# Side-chain replacements in a minibinder against a Pseudonocardiaceae response regulatory domain

The binder covers a surface of helices and loops on a response regulatory domain-containing protein from Pseudonocardiaceae. Nonpolar side chains lie there among exposed backbone groups and several charged residues.

Target sequence: MRILLTEATFDESREIAAALRDLGCRVSPCHVRSGVCRALAPGGTCPLDEADRPDLAVDVRGAEPGLTAREFGVVCALRKRVPVVMTTARDTGGPVVPPGFEDRVTACPPEDLFEACRGFLRSRA

Starting binder, 66 residues: SKEDVLVSDFIQLFGKAAFLGNDKEAEKTIRKIKKAGLAEAVLKVLEETKEEIFQEVKDELKKKLS

Predicted starting complex, target first:
Amino acid sequence: MRILLTEATFDESREIAAALRDLGCRVSPCHVRSGVCRALAPGGTCPLDEADRPDLAVDVRGAEPGLTAREFGVVCALRKRVPVVMTTARDTGGPVVPPGFEDRVTACPPEDLFEACRGFLRSRA
Amino acid sequence: SKEDVLVSDFIQLFGKAAFLGNDKEAEKTIRKIKKAGLAEAVLKVLEETKEEIFQEVKDELKKKLS
């Protein structure tokens, strides 16, 4: 299972990315460590334009009132018709879905995301 | 560099605003780019990218930043 990863704030996706990799997912961040979009970095390419494109986009966020610049990959995934899940690494509730995205994405806690990924991985074997 | 991060952030913020049809946020982003003196840097990055999602953003930013 290939996953495109975004985050609202620097490094907040780190633990969820590690958990997804432990399940057997291939996790590709939308950004380099500096925060620059991979497609906008020198010589950079976008995972969404590869022949083996992501099966799912995962956005790790909290209660930010709108998509942050680091979360642009949500827009990219939606344009490429890749399903988008918003989740949170924070201790309370699910993520707040920004205005304009309520009907475009799925929001869930990370436990539900991990269970969905396990189901996908089992079905392909 | 910090400039590379700012340029990437501005392009993405403009692209998000355009996707949502939020003209006020799109214009606000243009004003921020100009105030920061980054118009040429933004256009250079867009000229170097081939990604489909940035083609529409490139055309709009060229018009508003020239």

Binder helix 1 runs from the target loop around V36, past A69 and F72, to F101 and R104. Helices 3 and 4 and their connecting loop cover target A39, L40, D49, C76 and K80. All structures and reported effects come from computation rather than measurement. Each candidate is built on and compared with the running best, and its replacements carry forward only where stated.

## Candidate 1: K16I

What K16I does, in essence, is greatly boost predicted binding. In helix 1, lysine lies against target L67 and V75 and hydrogen-bonds to the L67 backbone. Isoleucine instead contacts L67 and F72, while binder Q12 gains packing against target A69. A branched nonpolar residue probably suits this hydrophobic patch better than a flexible, charged one. This candidate becomes the running best.

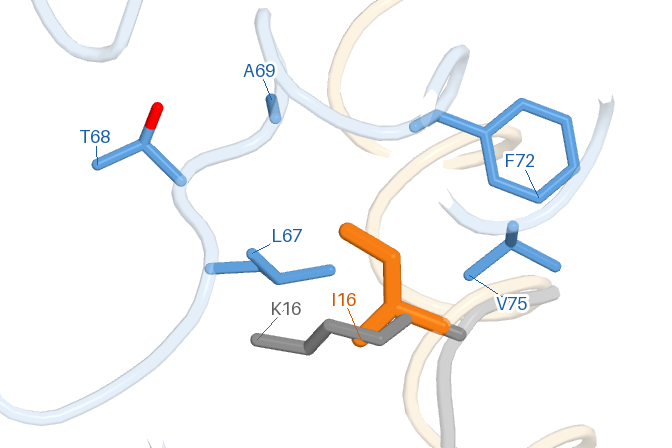
K16I beside target L67, F72 and V75, with the old side chain gray, the new one orange and target residues blue. In every panel, a dashed line is a polar contact in that particular model; the text follows the consensus of the predictions, so the two can differ.

## Candidate 2: G15A/F19L

Predicted binding after G15A/F19L is weaker. In helix 1, F19 spans target V75, L78, R79, F101 and R104, whereas leucine reaches only F72. Alanine at binder position 15 also rests on F72, which glycine only grazes. Losing the broad aromatic contact plausibly outweighs this gain, although the two replacements are not separated.

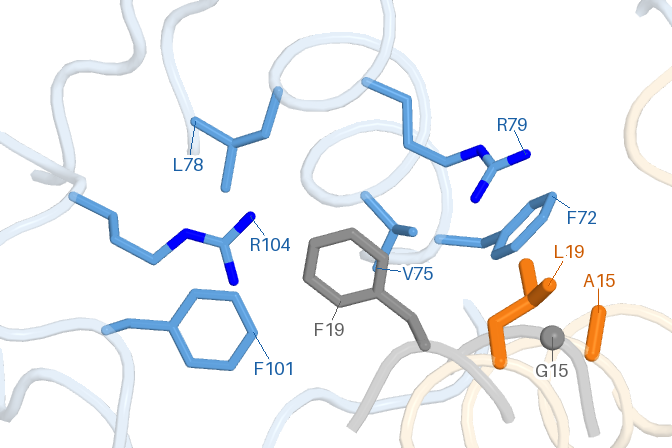
G15A/F19L with target F72, V75, L78, R79, F101 and R104.

## Candidate 3: K2E/F19A

When introduced into this binder, K2E/F19A is predicted to impair binding. Binder position 2 makes no lasting target contact in either form, while alanine reduces the extensive F19 packing to a faint touch on target V75. Removal of the ring is the likelier cause, despite new contacts from binder I53 to target R79 and K80.

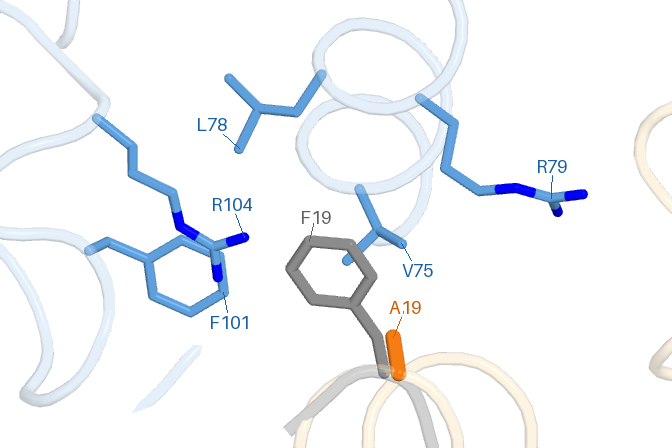
F19A with target V75, L78, R79, F101 and R104.

## Candidate 4: S8E/T49S

For the S8E/T49S variant, computed binding strength shrinks sharply. In helix 1, S8 sits against target V36 and hydrogen-bonds to the C37 backbone. Glutamate bonds to the V36 backbone instead and extends to L40. In the binder loop, S49 keeps threonine's bond to the target A39 backbone but loses L40. A larger, charged residue between nonpolar V36 and L40 may be the main cost.

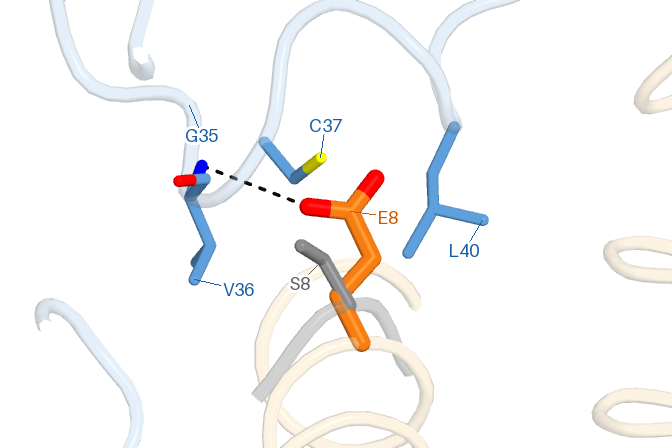
S8E with target V36, C37 and L40.

## Candidate 5: L20Y/E51Q

The L20Y/E51Q variant is expected to bind the target worse. Tyrosine in helix 1 keeps target F101 but trades G100 for a hydrogen bond to the P99 backbone. Glutamine in the loop removes a negative charge near target D49 and bonds to the C46 backbone. These apparent gains may be outweighed by lost packing, since binder F19 leaves target L78 and R79, and binder I53 also leaves R79.

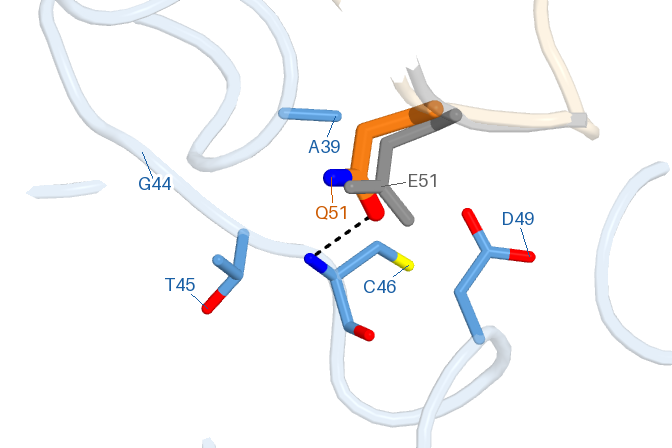
E51Q with target A39, T45, C46 and D49.

## Candidate 6: Q12K/L20Y

As for Q12K/L20Y, it greatly weakens predicted affinity. In helix 1, lysine retains glutamine's contacts with target A69 and F72 but exchanges the H31 hydrogen bond for one to the G35 backbone. Binder Y20 behaves as in candidate 5. The larger loss here suggests that lysine is poorly accommodated, although neither replacement is tested alone.

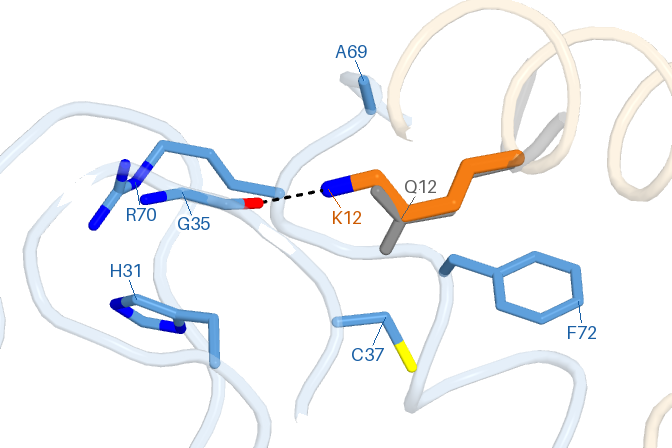
Q12K with target H31, G35, A69 and F72.

## Candidate 7: I16A/E51S

The net effect of I16A/E51S is to reduce modelled binding. Alanine scarcely reaches target L67 and F72, which isoleucine covers. Serine hydrogen-bonds to target D49 and removes the neighboring like charge, but gives up glutamate's packing against A39, C46 and D49. Both shorter side chains probably bury less of the target.

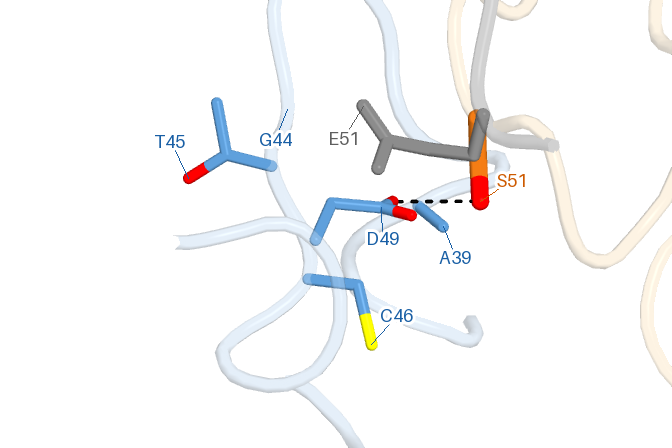
E51S with target A39, C46 and D49.

## Candidate 8: F19W/F54W

Binding after F19W/F54W is computed to be weaker. Binder W19 meets the same five target residues as phenylalanine. In helix 4, W54 keeps target C37, L40 and F72 but loses A39, and binder L20 separates from target G100. The larger rings find no new partners and may fit less closely.

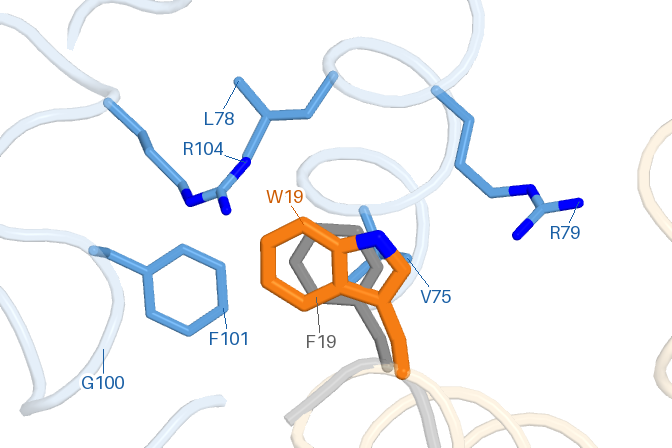
F19W with target V75, L78, R79, F101 and R104.

## Candidate 9: V45T/F54L

Introducing V45T/F54L improves predicted binding to the target. Threonine in helix 3 rests on target L40, as valine does. Leucine keeps target A39, L40 and F72 while releasing C37. Nearby, binder E52 and I53 gain backbone hydrogen bonds to target D49, and I53 exchanges R79 for C46. A smaller residue at position 54 may let helix 4 settle differently, but the credit belongs to the pair. Both replacements join K16I in the running best.

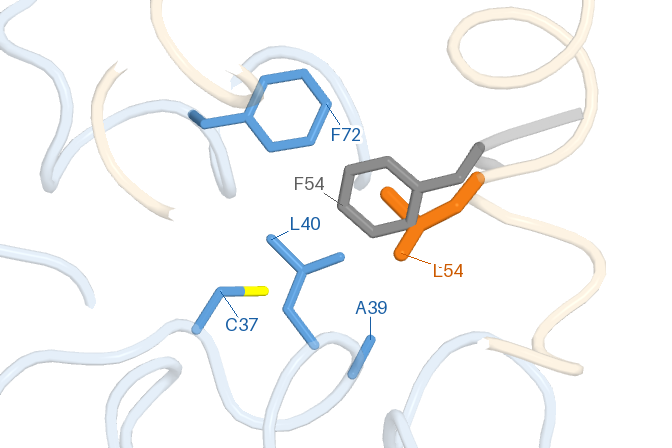
F54L with target C37, A39, L40 and F72.

## Candidate 10: T49S/E52P

For the T49S/E52P variant, predicted binding strength grows. Binder T49 now only brushes target A39 and L40, whereas serine hydrogen-bonds to the A39 backbone. Proline packs against target D49, giving up glutamate's backbone bond to it and the salt bridge to K80. Binder V57 also gains target F72.

Proline may help by removing repulsion with D49 and stiffening the start of helix 4. Both replacements enter the running best, and the presence of T49S here points to S8E as the likelier liability in candidate 4.

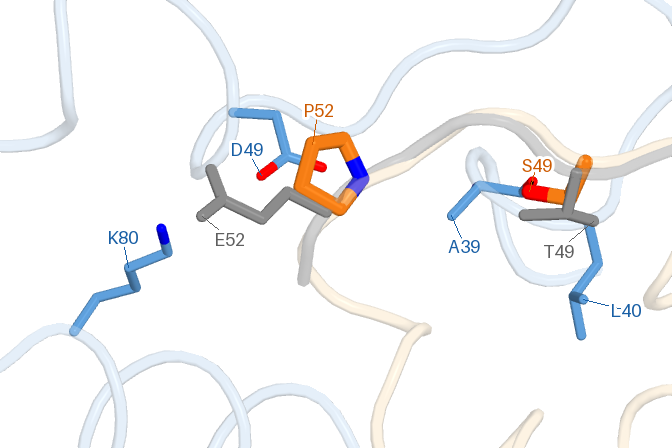
T49S/E52P with target A39, L40, D49 and K80.

## Candidate 11: S8D/L13A

The S8D/L13A variant is predicted to bind far worse. Aspartate lies against target V36 and L40 without serine's bond to the C37 backbone. Alanine, also in helix 1, nearly loses leucine's contact with target A69. Either may contribute, but the resemblance to candidate 4 suggests that position 8 tolerates an acidic group poorly.

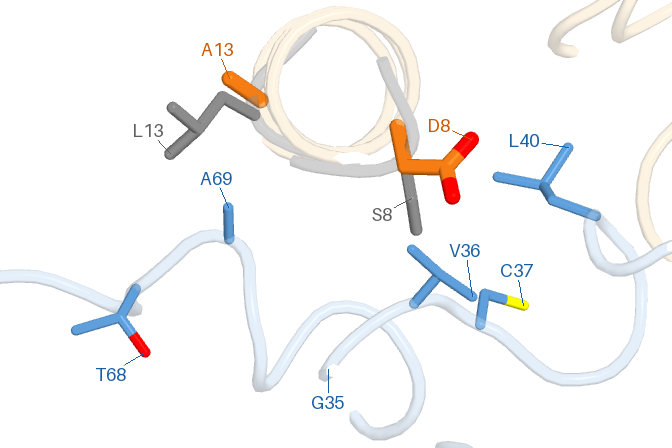
S8D/L13A with target V36, C37, L40 and A69.

## Candidate 12: L13F/V57Y

In the case of L13F/V57Y, expected affinity falls steeply. Phenylalanine keeps the contact with target A69. Tyrosine in helix 4 keeps target F72 and adds R79, to which the binder I53 backbone also bonds. The contacts do not explain the loss, although crowding by the two rings is possible.

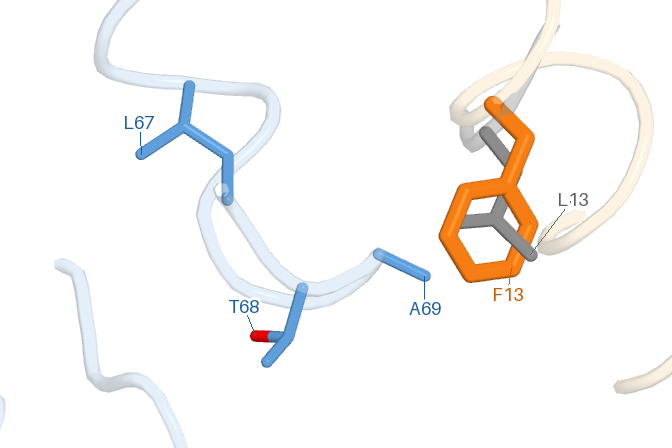
L13F with target L67, T68 and A69.

## Candidate 13: S49L

What S49L does is greatly reduce predicted binding. Leucine touches target A39 but has no hydroxyl to bond to its backbone, and binder E51 loses its hydrogen bond to the target C46 backbone. This single replacement suggests that a small polar residue holds the binder loop in place for both bonds.

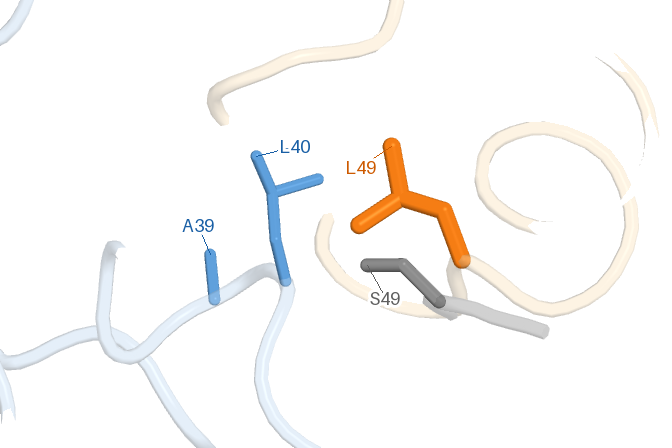
S49L with target A39 and L40.

## Candidate 14: I53N/V57F

Modelled binding after I53N/V57F is much weaker. In helix 4, I53 nestles among target C46, L48, D49, C76 and K80, with a backbone bond to D49. Asparagine retains only K80. Phenylalanine keeps target F72 and adds R79, much as tyrosine does. Lost nonpolar packing at position 53 is a plausible cause, but the ring at 57 may share responsibility.

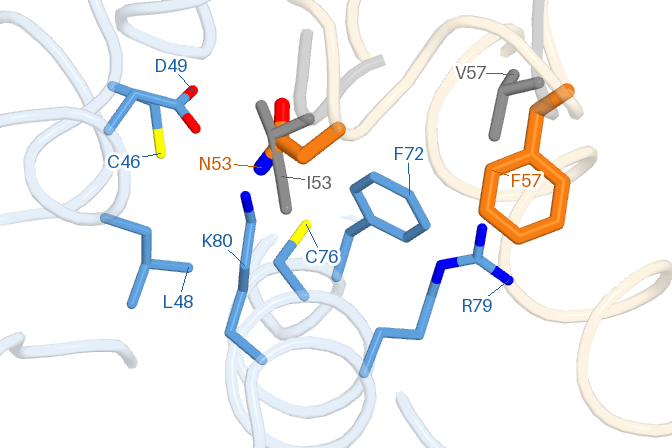
I53N/V57F with target C46, L48, D49, F72, C76, R79 and K80.

## Candidate 15: L13F/F19E

When placed in this binder, L13F/F19E impairs computed binding. Glutamate forms salt bridges with target R79 and R104 and still touches V75, but loses L78 and F101. Binder F13 only skims target L67 and A69. Charge pairing apparently does not make up for the packing lost at the two positions.

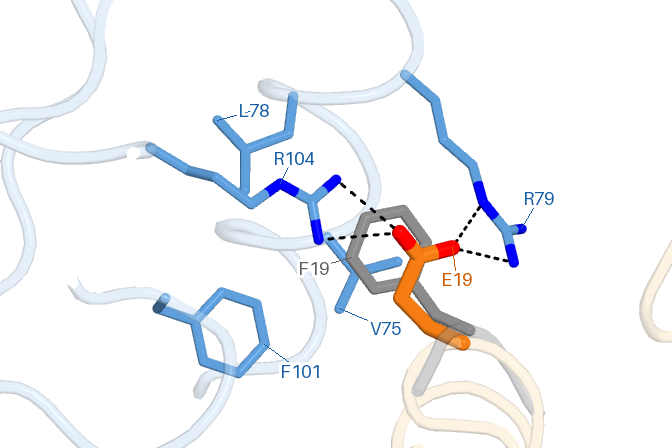
F19E with target V75, L78, R79, F101 and R104.

## Candidate 16: D9K/Q12G

The D9K/Q12G variant is expected to bind about as well, and the running best is unchanged. In helix 1, lysine contacts target A69 just as aspartate does. Glycine loses the bond to target H31 and most packing on A69 and F72, while binder V5 gains target S34. Either the glutamine contacts are dispensable or other changes offset their loss.

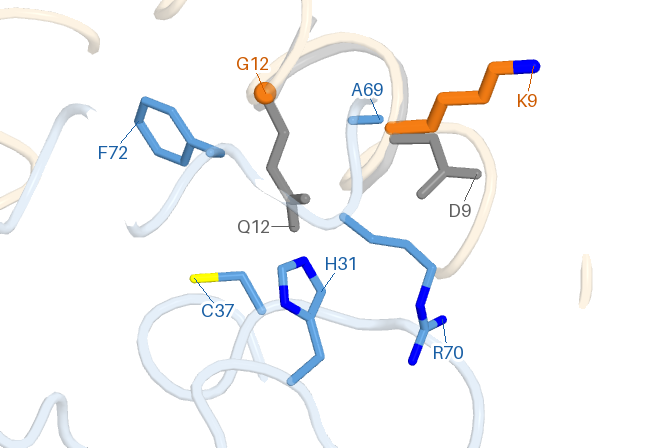
D9K/Q12G with target H31, A69 and F72.

## Candidate 17: Q12V/P52Y

As for Q12V/P52Y, it weakens predicted affinity. Valine keeps target A69 and F72 but cannot bond to H31. Tyrosine exchanges proline's packing on target D49 for a backbone hydrogen bond, and binder V57 loses target F72. Since candidate 16 tolerates losing the H31 bond, the removal of proline or the shape of valine may matter more.

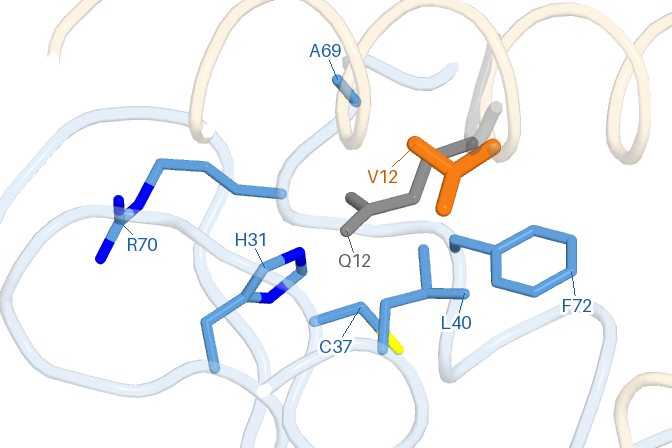
Q12V with target H31, A69 and F72.

## Candidate 18: I16L

The effect of I16L is to reduce predicted binding greatly. Leucine contacts target L67 and F72 just as isoleucine does, yet binder L54 and V57 both lose F72. Because the two side chains are isomers, their branching probably influences how helices 1 and 4 close around this target ring.

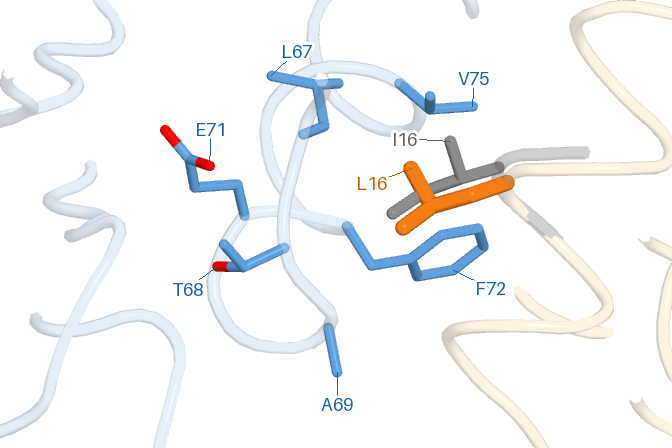
I16L with target L67, F72 and V75.

## Candidate 19: I53L/E56N

Computed binding after I53L/E56N is weaker. Leucine preserves contacts with target C46, L48, C76 and K80 but loses both the packing and the backbone bond at D49. Binder V57 again loses target F72. Position 56 in helix 4 hardly reaches target R79 in either form, so altered branching at 53 is the likelier explanation.

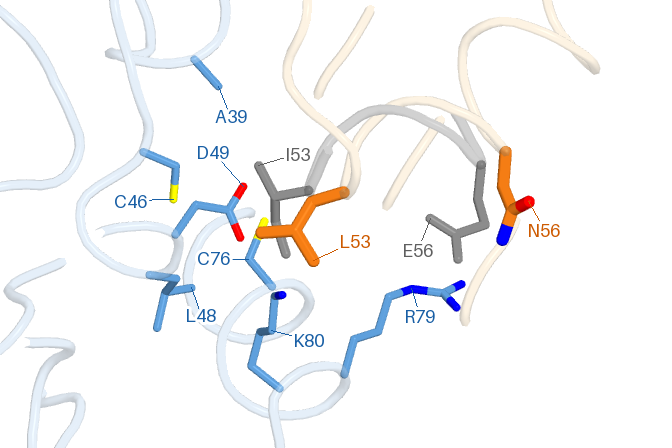
I53L/E56N with target C46, L48, D49, C76, R79 and K80.

## K16I/V45T/T49S/E52P/F54L

The overall best is candidate 10, which carries these five replacements. Its interface is modelled with confidence, and its predicted binding is far stronger than that of the starting binder.

Final sequence: SKEDVLVSDFIQLFGIAAFLGNDKEAEKTIRKIKKAGLAEAVLKTLEESKEPILQEVKDELKKKLS

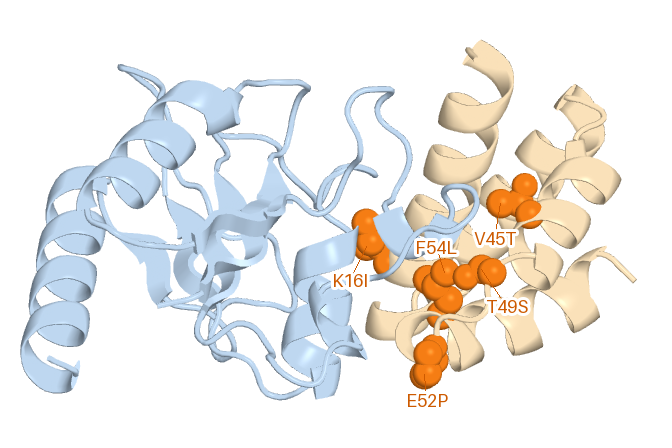
The final complex, with the target pale blue, the binder pale orange and side chains that differ from the start as orange spheres.

## What the target wants from a binder

The predictions favor closely fitted nonpolar side chains. Binder I16, L54 and V57 surround target F72, binder F19 spans the patch around target V75 and F101, and binder I53 sits among target C46, L48 and C76. Single replacements support isoleucine at 16 over both lysine and leucine, while the other nonpolar preferences are inferred from pairs.

Beside exposed target backbone, the predictions favor small hydrogen-bonding residues, with binder S8 at target C37 and binder S49 at target A39. Proline appears to suit position 52, next to target D49.

The choices to avoid, mostly inferred from pairs, are acids at binder position 8, lysine at 12, leucine at 49, aromatic rings at 13, 20 or 57, and departures from I16, F19 or I53. Extra bulk or an added salt bridge does not reliably help, and the predictions favor preserving the shape of the nonpolar contacts and the hydrogen bonds to the target backbone.